Mutating a nanobody against CcmA

The target is the cell shape determination protein CcmA from Bacteria division WOR-3, or possibly one domain of it: MNKDDKIDSVIGKSTTIHGDVKVNGSIKVDGKVEGNVTSKESALIGKESTVKGNISCRSAVVGGKVQGNINAQDVIEFQSGAEMYGDVVCKGLIVEKGVFFEGNCRMSQETKESNK

The starting nanobody, numbered sequentially rather than by an antibody scheme: DVQLVESGGGLVQPGGSLRLSCAASGRTFSDYAMGWFRQAPGKAREFVVAILNGSLLLDAVSLEGRFTISRDNAKNTVYLQINSLRPEDTAVYYCASVEQGRLRFRRLGGDFDYWGQGTLVTVSS

Predicted structure:
């Protein structure tokens, strides 16, 4: 978890968005999004939320339902009860017990270099 | 206590195929993520493939999909199918396991708790 991460946008439980969402910071989705979600930081997909579209982010925590692909620059965590329908690309993966996943995960290998 | 025993390694020709097996003993197979790693001489151990819950497949982008994992829960065995073998695939191949829900793939080999002894695959050029 990055010290500089902060939630810039929250899509509430009663909200449905038809269209793309772009956030320069982190976003929490507790409602429904039918479109693509792009965040420069974290995308937090709440347990009762649904995203139908692709997600691009640095890192993600998925507790709800995603129908589409996720492209993360770093780590994706799937929490118990999450449902994933699509393919995932990431550098790290955390999967809790009780996650439903229909698709493939392609892991970008961590490079062992002297650079940070 | 979990024991993992690999078998099926050997000498193969480039372009060929090979199937490795990993027999697990001493515990409930379905509670564990199972994976394959490999280590070429003088190189760091690298991730090849893994399977969770019998259906979720993870692989390394750099290996171009030539490696397929499967599991047979009735026999407590996982398999690694290696296709289109190349000389750079020469390595000791290790089977590994970790409890589901604890899989963190950010460290080479650090997230898996149990490891087999390895089986050598040699691809002659």
């Amino acid at each position: 978890m990055n010290k500089d991460d902060k939630i810039d946008s929250v899509i509430g439980k009663s909200t449905t968005i038809h269209g793309d969402v772009k956030v320069n910071g982190s976003i929490k989705v507790d409602g429904k999004v039918e479109g693509n979600v792009t965040s420069k930081e974290s995308a937090l997909i709440g347990k009762e939320s649904t995203v139908k579209g692709n997600i691009s982010c640095r890192s993600a925590v998925v507790g709800g339902k995603v129908q589409g692909n996720i492209n993360a620059q770093d780590v994706i965590e799937f929490q118990s009860g999450a449902e994933m329908y699509g393919d995932v690309v990431c550098k790290g993966l955390i999967v809790e017990k009780g996650v439903f996943f229909e698709g493939n995960c392609r892991m970008s290998q961590e490079t062992k270099e002297s650079n940070k | 206590d979990v024991q993992l025993v690999e078998s099926g390694g050997g000498l193969v020709q480039p372009g060929g195929s090979l199937r490795l097996s990993c027999a697990a003993s001493g515990r409930t197979f379905s509670d564990y993520a199972m994976g394959w790693f490999r280590q070429a001489p003088g190189k760091a151990r690298e991730f090849v493939v893994a399977i969770l819950n019998g259906s979720l497949l993870l692989d390394a982008v750099s290996l171009e999909g030539r490696f397929t994992i499967s599991r047979d829960n009735a026999k407590n065995t996982v398999y690694l199918q290696i296709n289109s073998l190349r000389p750079e695939d020469t390595a000791v191949y290790y089977c590994a396991s970790v409890e589901q829900g604890r899989l963190r793939f950010r460290r080479l080999g650090g997230d898996f708790d149990y490891w087999g002894q390895g089986t050598l695959v040699t691809v002659s050029s």

Every structure and outcome here is a computer prediction, and none comes from the bench.

1. Suppose the binder carries G101A. Would it bind more poorly? No, it is predicted to do about as well as before. With either Gly or Ala at this CDR3 position, the binder has no reliable placement on the target, so there are no contacts to compare. The starting sequence remains the working design.

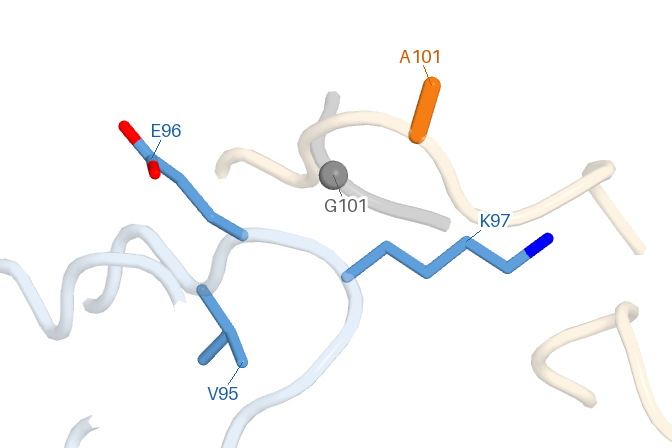
G101A near target Val95, Glu96 and Lys97, with the old side chain gray, the new one orange and target residues blue. Only one of the repeated predictions is pictured each time, with dashes for its possible hydrogen bonds; a bond that most other predictions lack is treated as absent in the text.

2. Is F105I, also in CDR3, harmful or helpful? Helpful, the prediction suggests. The binder now settles into a definite position, where Ile105 forms a backbone hydrogen bond with target Leu93 and rests against target Met107. A compact, branched side chain that favors extended backbone may suit these strands. This candidate becomes the working design.

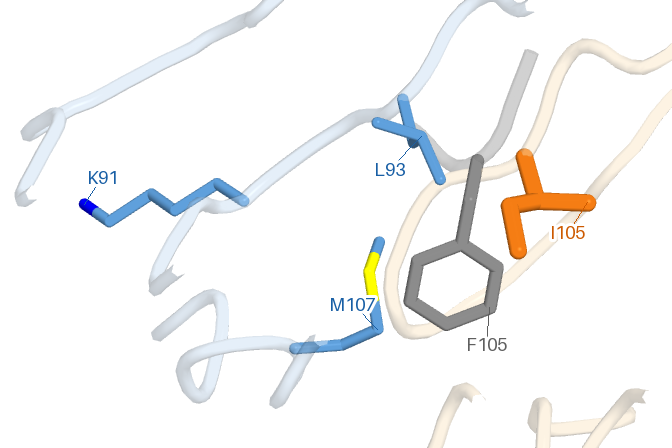
F105I with target Lys91, Leu93 and Met107.

3. How does L56F rate as a change to predicted binding? Neutral, most likely. Leu56 in CDR2 touches target Phe101, and the larger ring also reaches target Gly103, Asn104 and Cys105. The wider contact brings no evident benefit, and Leu56 stays.

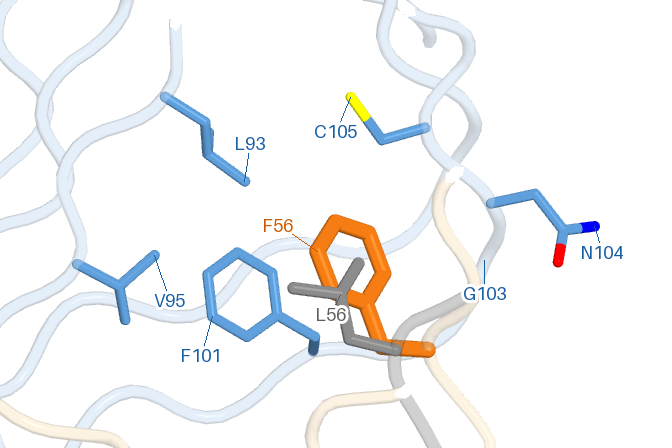
L56F with target Phe101, Gly103, Asn104 and Cys105.

4. Is L58I likely to hurt the interaction? No, it is expected to help. Leu58 in CDR2 lies against target Leu93 and Cys105, and Ile keeps both while adding Met107. Its shape may fit this hydrophobic patch better, even though binder Ser55 loses a hydrogen bond to the backbone of target Phe101. L58I is carried forward.

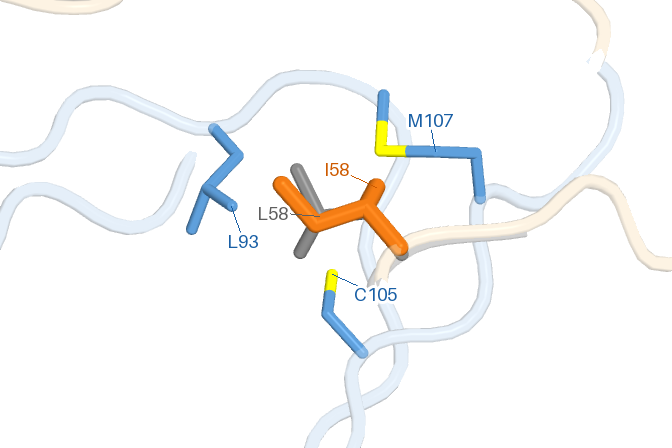
L58I with target Leu93, Cys105 and Met107.

5. Would L56Y and I58D together make a poorer binder? Yes, a far poorer one in the prediction. Leu56 touches target Phe101 and Asn104, and Ile58 covers the hydrophobic patch, but the candidate has no dependable placement at all. Burying a charged Asp could be costly, though this pair cannot separate its effect from that of Tyr. Neither is kept.

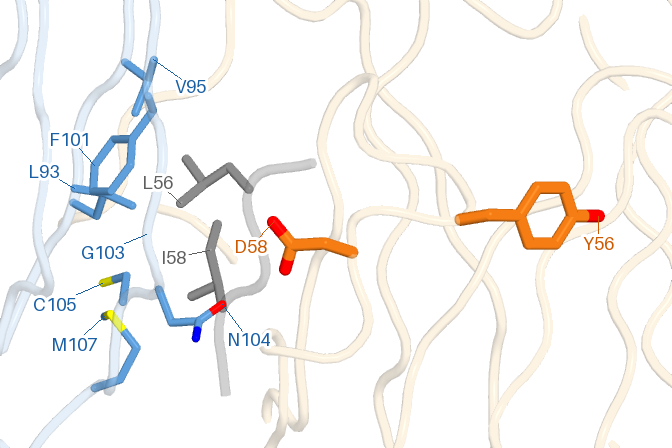
L56Y and I58D overlaid on the earlier pose, with target Leu93, Phe101, Asn104, Cys105 and Met107.

6. Are D59Y, Q100D, L103M and L108R harmful or helpful as a set? Harmful, by prediction. In CDR2, Tyr59 keeps the backbone bonds to target Cys105 and Met107 but replaces a salt bridge to target Arg106 with simple packing. In CDR3, Asp100 still only grazes target Lys97, Met103 retains the contacts with target Val95, and Arg108 newly meets target Glu113. The lost charge pair is a plausible but unproven cause. The set is dropped.

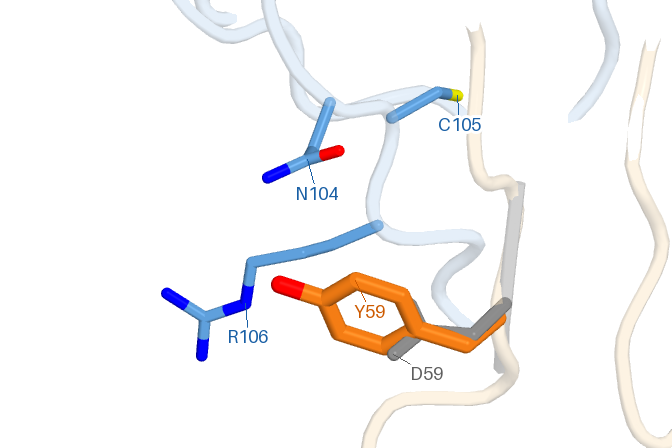
D59Y with target Asn104, Cys105 and Arg106.

7. How do G54D, Q100I, I105F and L108A rate together? Most likely harmful to predicted binding. Binder positions 54 and 108 have no lasting contact before or after, and position 100 still brushes target Lys97. Phe105 keeps the contacts of Ile and adds packing with target Leu93. Binder Ser55 regains its hydrogen bond, and Asp59 leans against target Arg106. These gains do not explain the decline, and the working design stands.

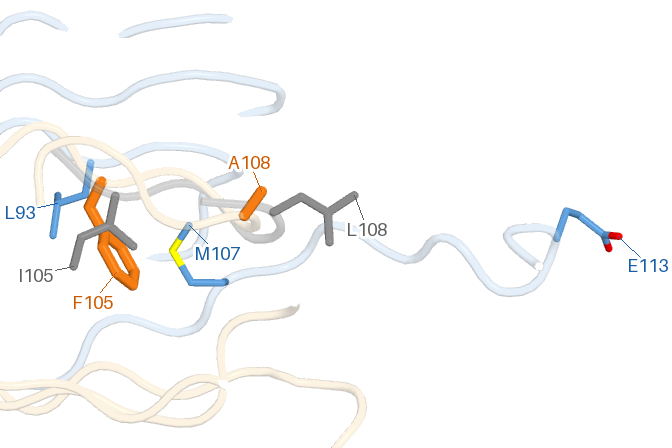
I105F and L108A with target Leu93, Met107 and Glu113.

8. Are L56F and R106G likely to hurt the interaction? No, they are predicted to help. Phe56 extends the contacts of Leu to target Gly103 and Cys105. In CDR3, Gly106 gives up a salt bridge to target Glu110 and only skims target Lys91, Gly92, Met107 and Gln109. Since L56F was neutral in an earlier design, added loop flexibility may contribute, but R106G is not tested alone. Both are kept.

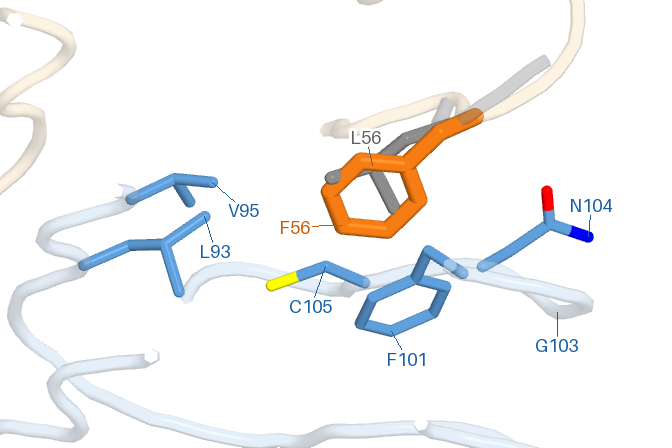
L56F with target Phe101, Gly103, Asn104 and Cys105.

9. Suppose I105E is present. Would the binder be poorer? Yes, much poorer, according to the prediction. Ile105 bonds to the backbone of target Leu93 and touches Met107, whereas Glu hardly reaches target Lys91 and Gly92. Binder Phe47 also loses target Met107, and binder Leu103 stops packing against target Val95. A charge seems poorly suited to this greasy site, and Ile105 stays.

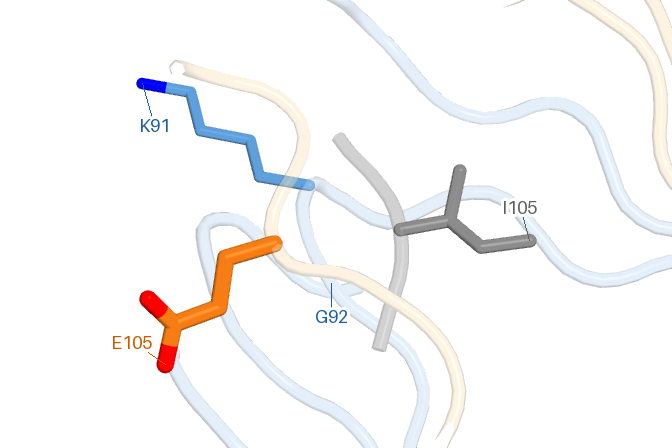
I105E with target Lys91 and Gly92, the old binder overlaid on the new pose.

10. Is the pair F56L and I58Y harmful or helpful? Very harmful, the prediction indicates. With no reliable placement left, neither the contacts of Phe56 around target Phe101 nor those of Ile58 with the hydrophobic patch can be traced. Leu56 worked in earlier designs, so the bulky Tyr58 is the likelier cause, though it is not isolated. Both are discarded.

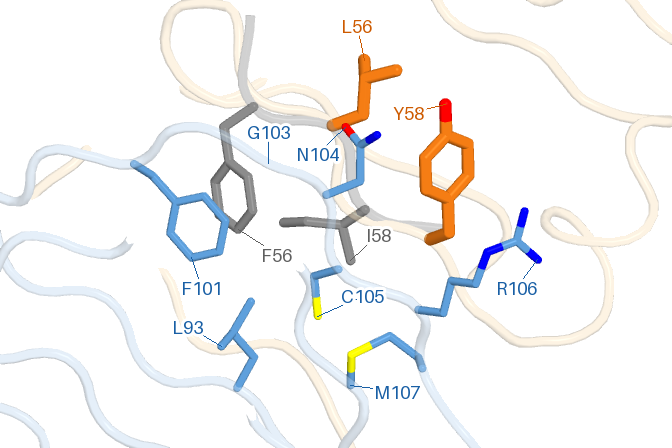
F56L and I58Y overlaid on the earlier pose, with target Leu93, Phe101, Cys105 and Met107.

11. How do F56N, L57Q, D59N and L103G rate as a group? Probably harmful to predicted binding. The binder shifts, and Asn56 trades the ring's contacts for target Phe100 and a hydrogen bond to the Phe101 backbone. Gln57 loses a backbone bond to target Cys105, Asn59 loses target Arg106 and Met107, and Gly103 lets go of target Val95. Binder Ile58 slides from its patch to target Phe101, while binder Ala60 takes over Cys105 and Met107. No single mutation can be blamed, and none is kept.

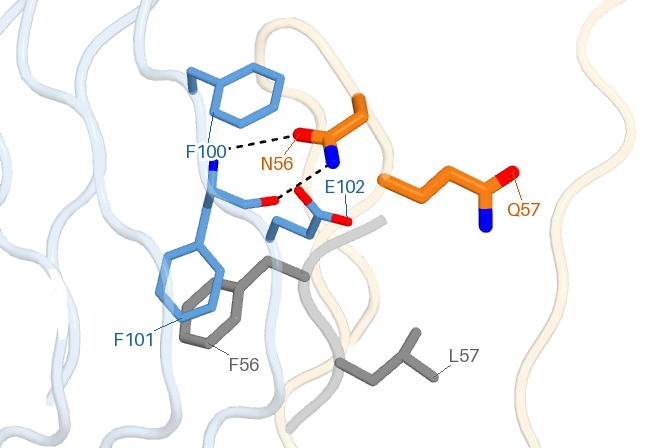
F56N and L57Q with target Phe100, Phe101 and Glu102, the old binder overlaid on the new pose.

12. Are L103V and R107P likely to hurt the interaction? No, the prediction says they should help. Val103 keeps the backbone bond to target Val95 without the packing of Leu. Pro107 exchanges a salt bridge to target Asp74 and a backbone bond to target Lys91 for contact with target Thr111. Meanwhile, Tyr32 in CDR1 gains hydrogen bonds to the backbone of target Val95 and Lys97 and nestles against Glu96. A reshaped CDR3 may let CDR1 approach. Both mutations join the working design.

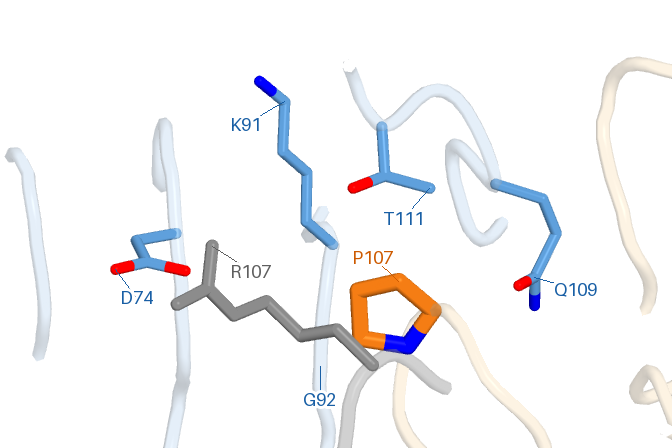
R107P with target Asp74, Lys91 and Thr111.

13. Would L57G with I105F make a poorer binder? Yes, far poorer by prediction. Gly57 retains the backbone bond to target Cys105, Phe105 again adds packing with target Leu93, and binder Leu52 reaches target Phe101. However, binder Tyr32 loses its hydrogen bonds and its contact with target Glu96. A looser CDR2 or a bulkier residue 105 might disturb the fit at a distance. The candidate is set aside.

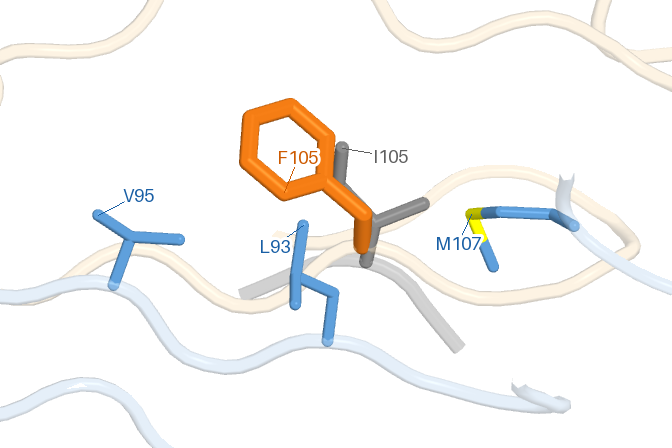
I105F with target Leu93, Val95 and Met107.

14. Is Y32N harmful or helpful? Strongly harmful, as modelled. Tyr32 bonds to the backbone of target Val95 and Lys97 and lies against Glu96 and Lys97, while Asn holds no stable contact, probably because it is too short. Binder Glu99 also loses a bond to target Lys97, and binder Phe56 exchanges target Gly103 and Asn104 for Val95. Tyr32 stays.

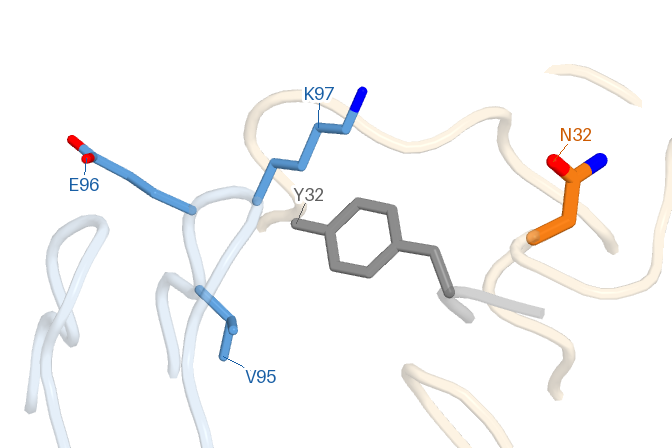
Y32N with target Val95, Glu96 and Lys97.

15. How does I58D rate on its own? Very harmful to predicted binding. Ile58 covers target Leu93, Cys105 and Met107, and with Asp the binder again lacks a trustworthy placement. The patch presumably offers nothing to repay stripping water from a carboxylate. This mutation alone could account for the outcome of candidate 5, and Ile58 is retained.

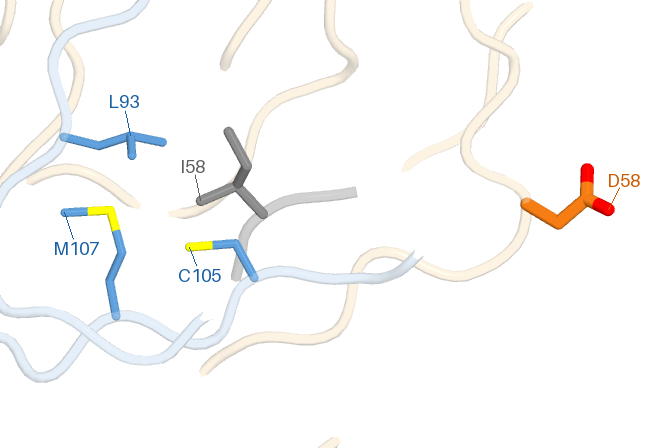
I58D overlaid on the earlier pose, with target Leu93, Cys105 and Met107.

16. Are Y32F, N53D, G106Q and L108F likely to hurt the interaction? No, they are expected to help. Phe32 loses the hydrogen bonds of Tyr but lies along target Val95, Glu96 and Lys97. Asp53 gives up a bond to the backbone of target Val99, Gln106 just grazes target Met107, and Phe108 meets target Gln109 where Leu only brushed Thr111. Binder Leu57 loses its backbone bond, while binder Phe56 moves from target Gly103 and Asn104 to Phe78, Val95 and Val99. Better hydrophobic burial may outweigh the lost bonds. All four are kept.

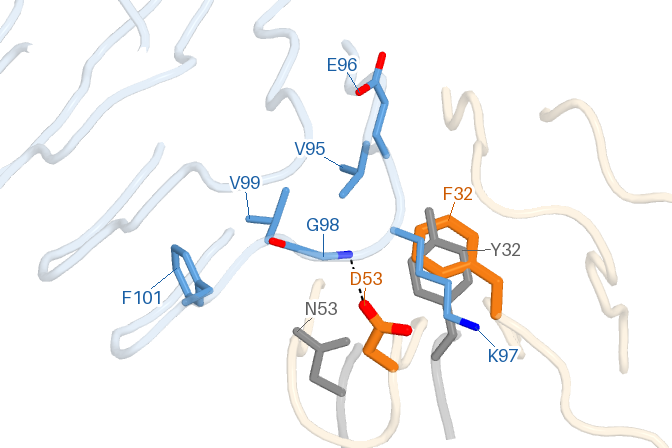
Y32F and N53D with target Val95, Glu96, Lys97, Gly98 and Val99.

17. Suppose F32Y restores the hydroxyl. Would the binder be poorer? Yes, it is predicted to be. Phe32 rests along target Val95, Glu96 and Lys97, whereas Tyr now makes no lasting contact. This supports Phe in the present design, but Tyr engaged the same stretch earlier, so the preference probably depends on the surrounding mutations. Phe32 stays.

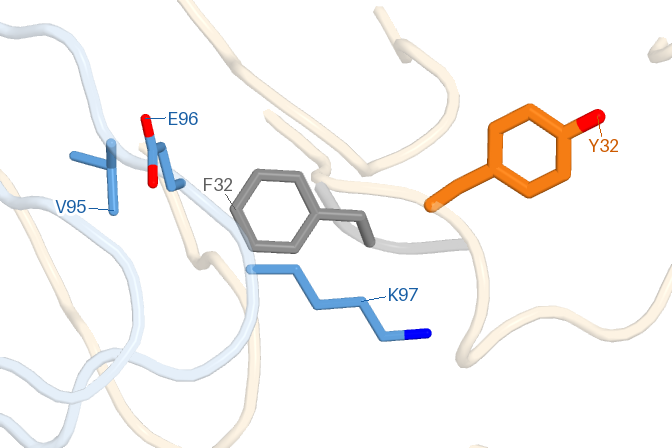
F32Y with target Val95, Glu96 and Lys97.

Candidate 16 is the best overall, with a confidently modelled interface and far better predicted binding than the start: DVQLVESGGGLVQPGGSLRLSCAASGRTFSDFAMGWFRQAPGKAREFVVAILDGSFLIDAVSLEGRFTISRDNAKNTVYLQINSLRPEDTAVYYCASVEQGRVRIQPFGGDFDYWGQGTLVTVSS

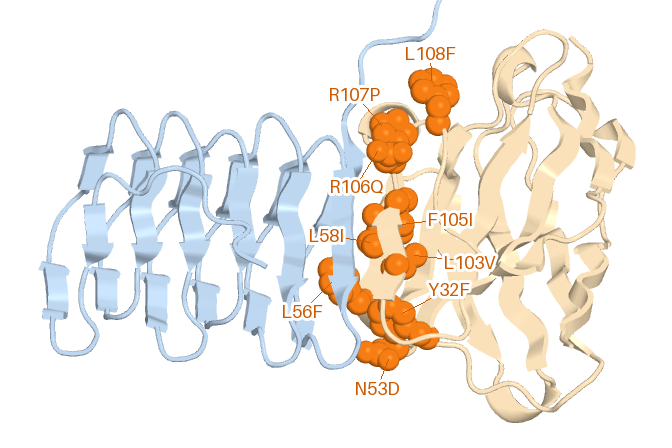
The final complex, with the target pale blue, the binder pale orange and side chains that differ from the start as orange spheres.

The predictions favor a binder that pairs its backbone with two stretches of CcmA and covers the hydrophobic surface between them. In CDR3, Gly101, Val103 and Ile105 bond to target Lys97, Val95 and Leu93. On the other side, binder Asp59 bonds to target Cys105 and Met107, and framework Val61 also bonds to Met107.

The clearest side chain preferences are Ile at binder positions 58 and 105, around target Leu93, Cys105 and Met107. Position 32 favors an aromatic ring along target Val95 to Lys97, with Phe preferred in the final setting. Position 56 accepts Leu or Phe near target Phe101. Binder Asp59 pairs with target Arg106, and binder Arg102 with target Glu77 and Glu96, although neither charge is tested alone.

The predictions argue against acidic residues at binder positions 58 and 105 and against Asn at 32. Tyr58 and Phe105 also look unfavorable, though the evidence comes mostly from combined mutations. Extra contacts do not by themselves improve predicted binding, and a salt bridge can be given up when the overall fit benefits.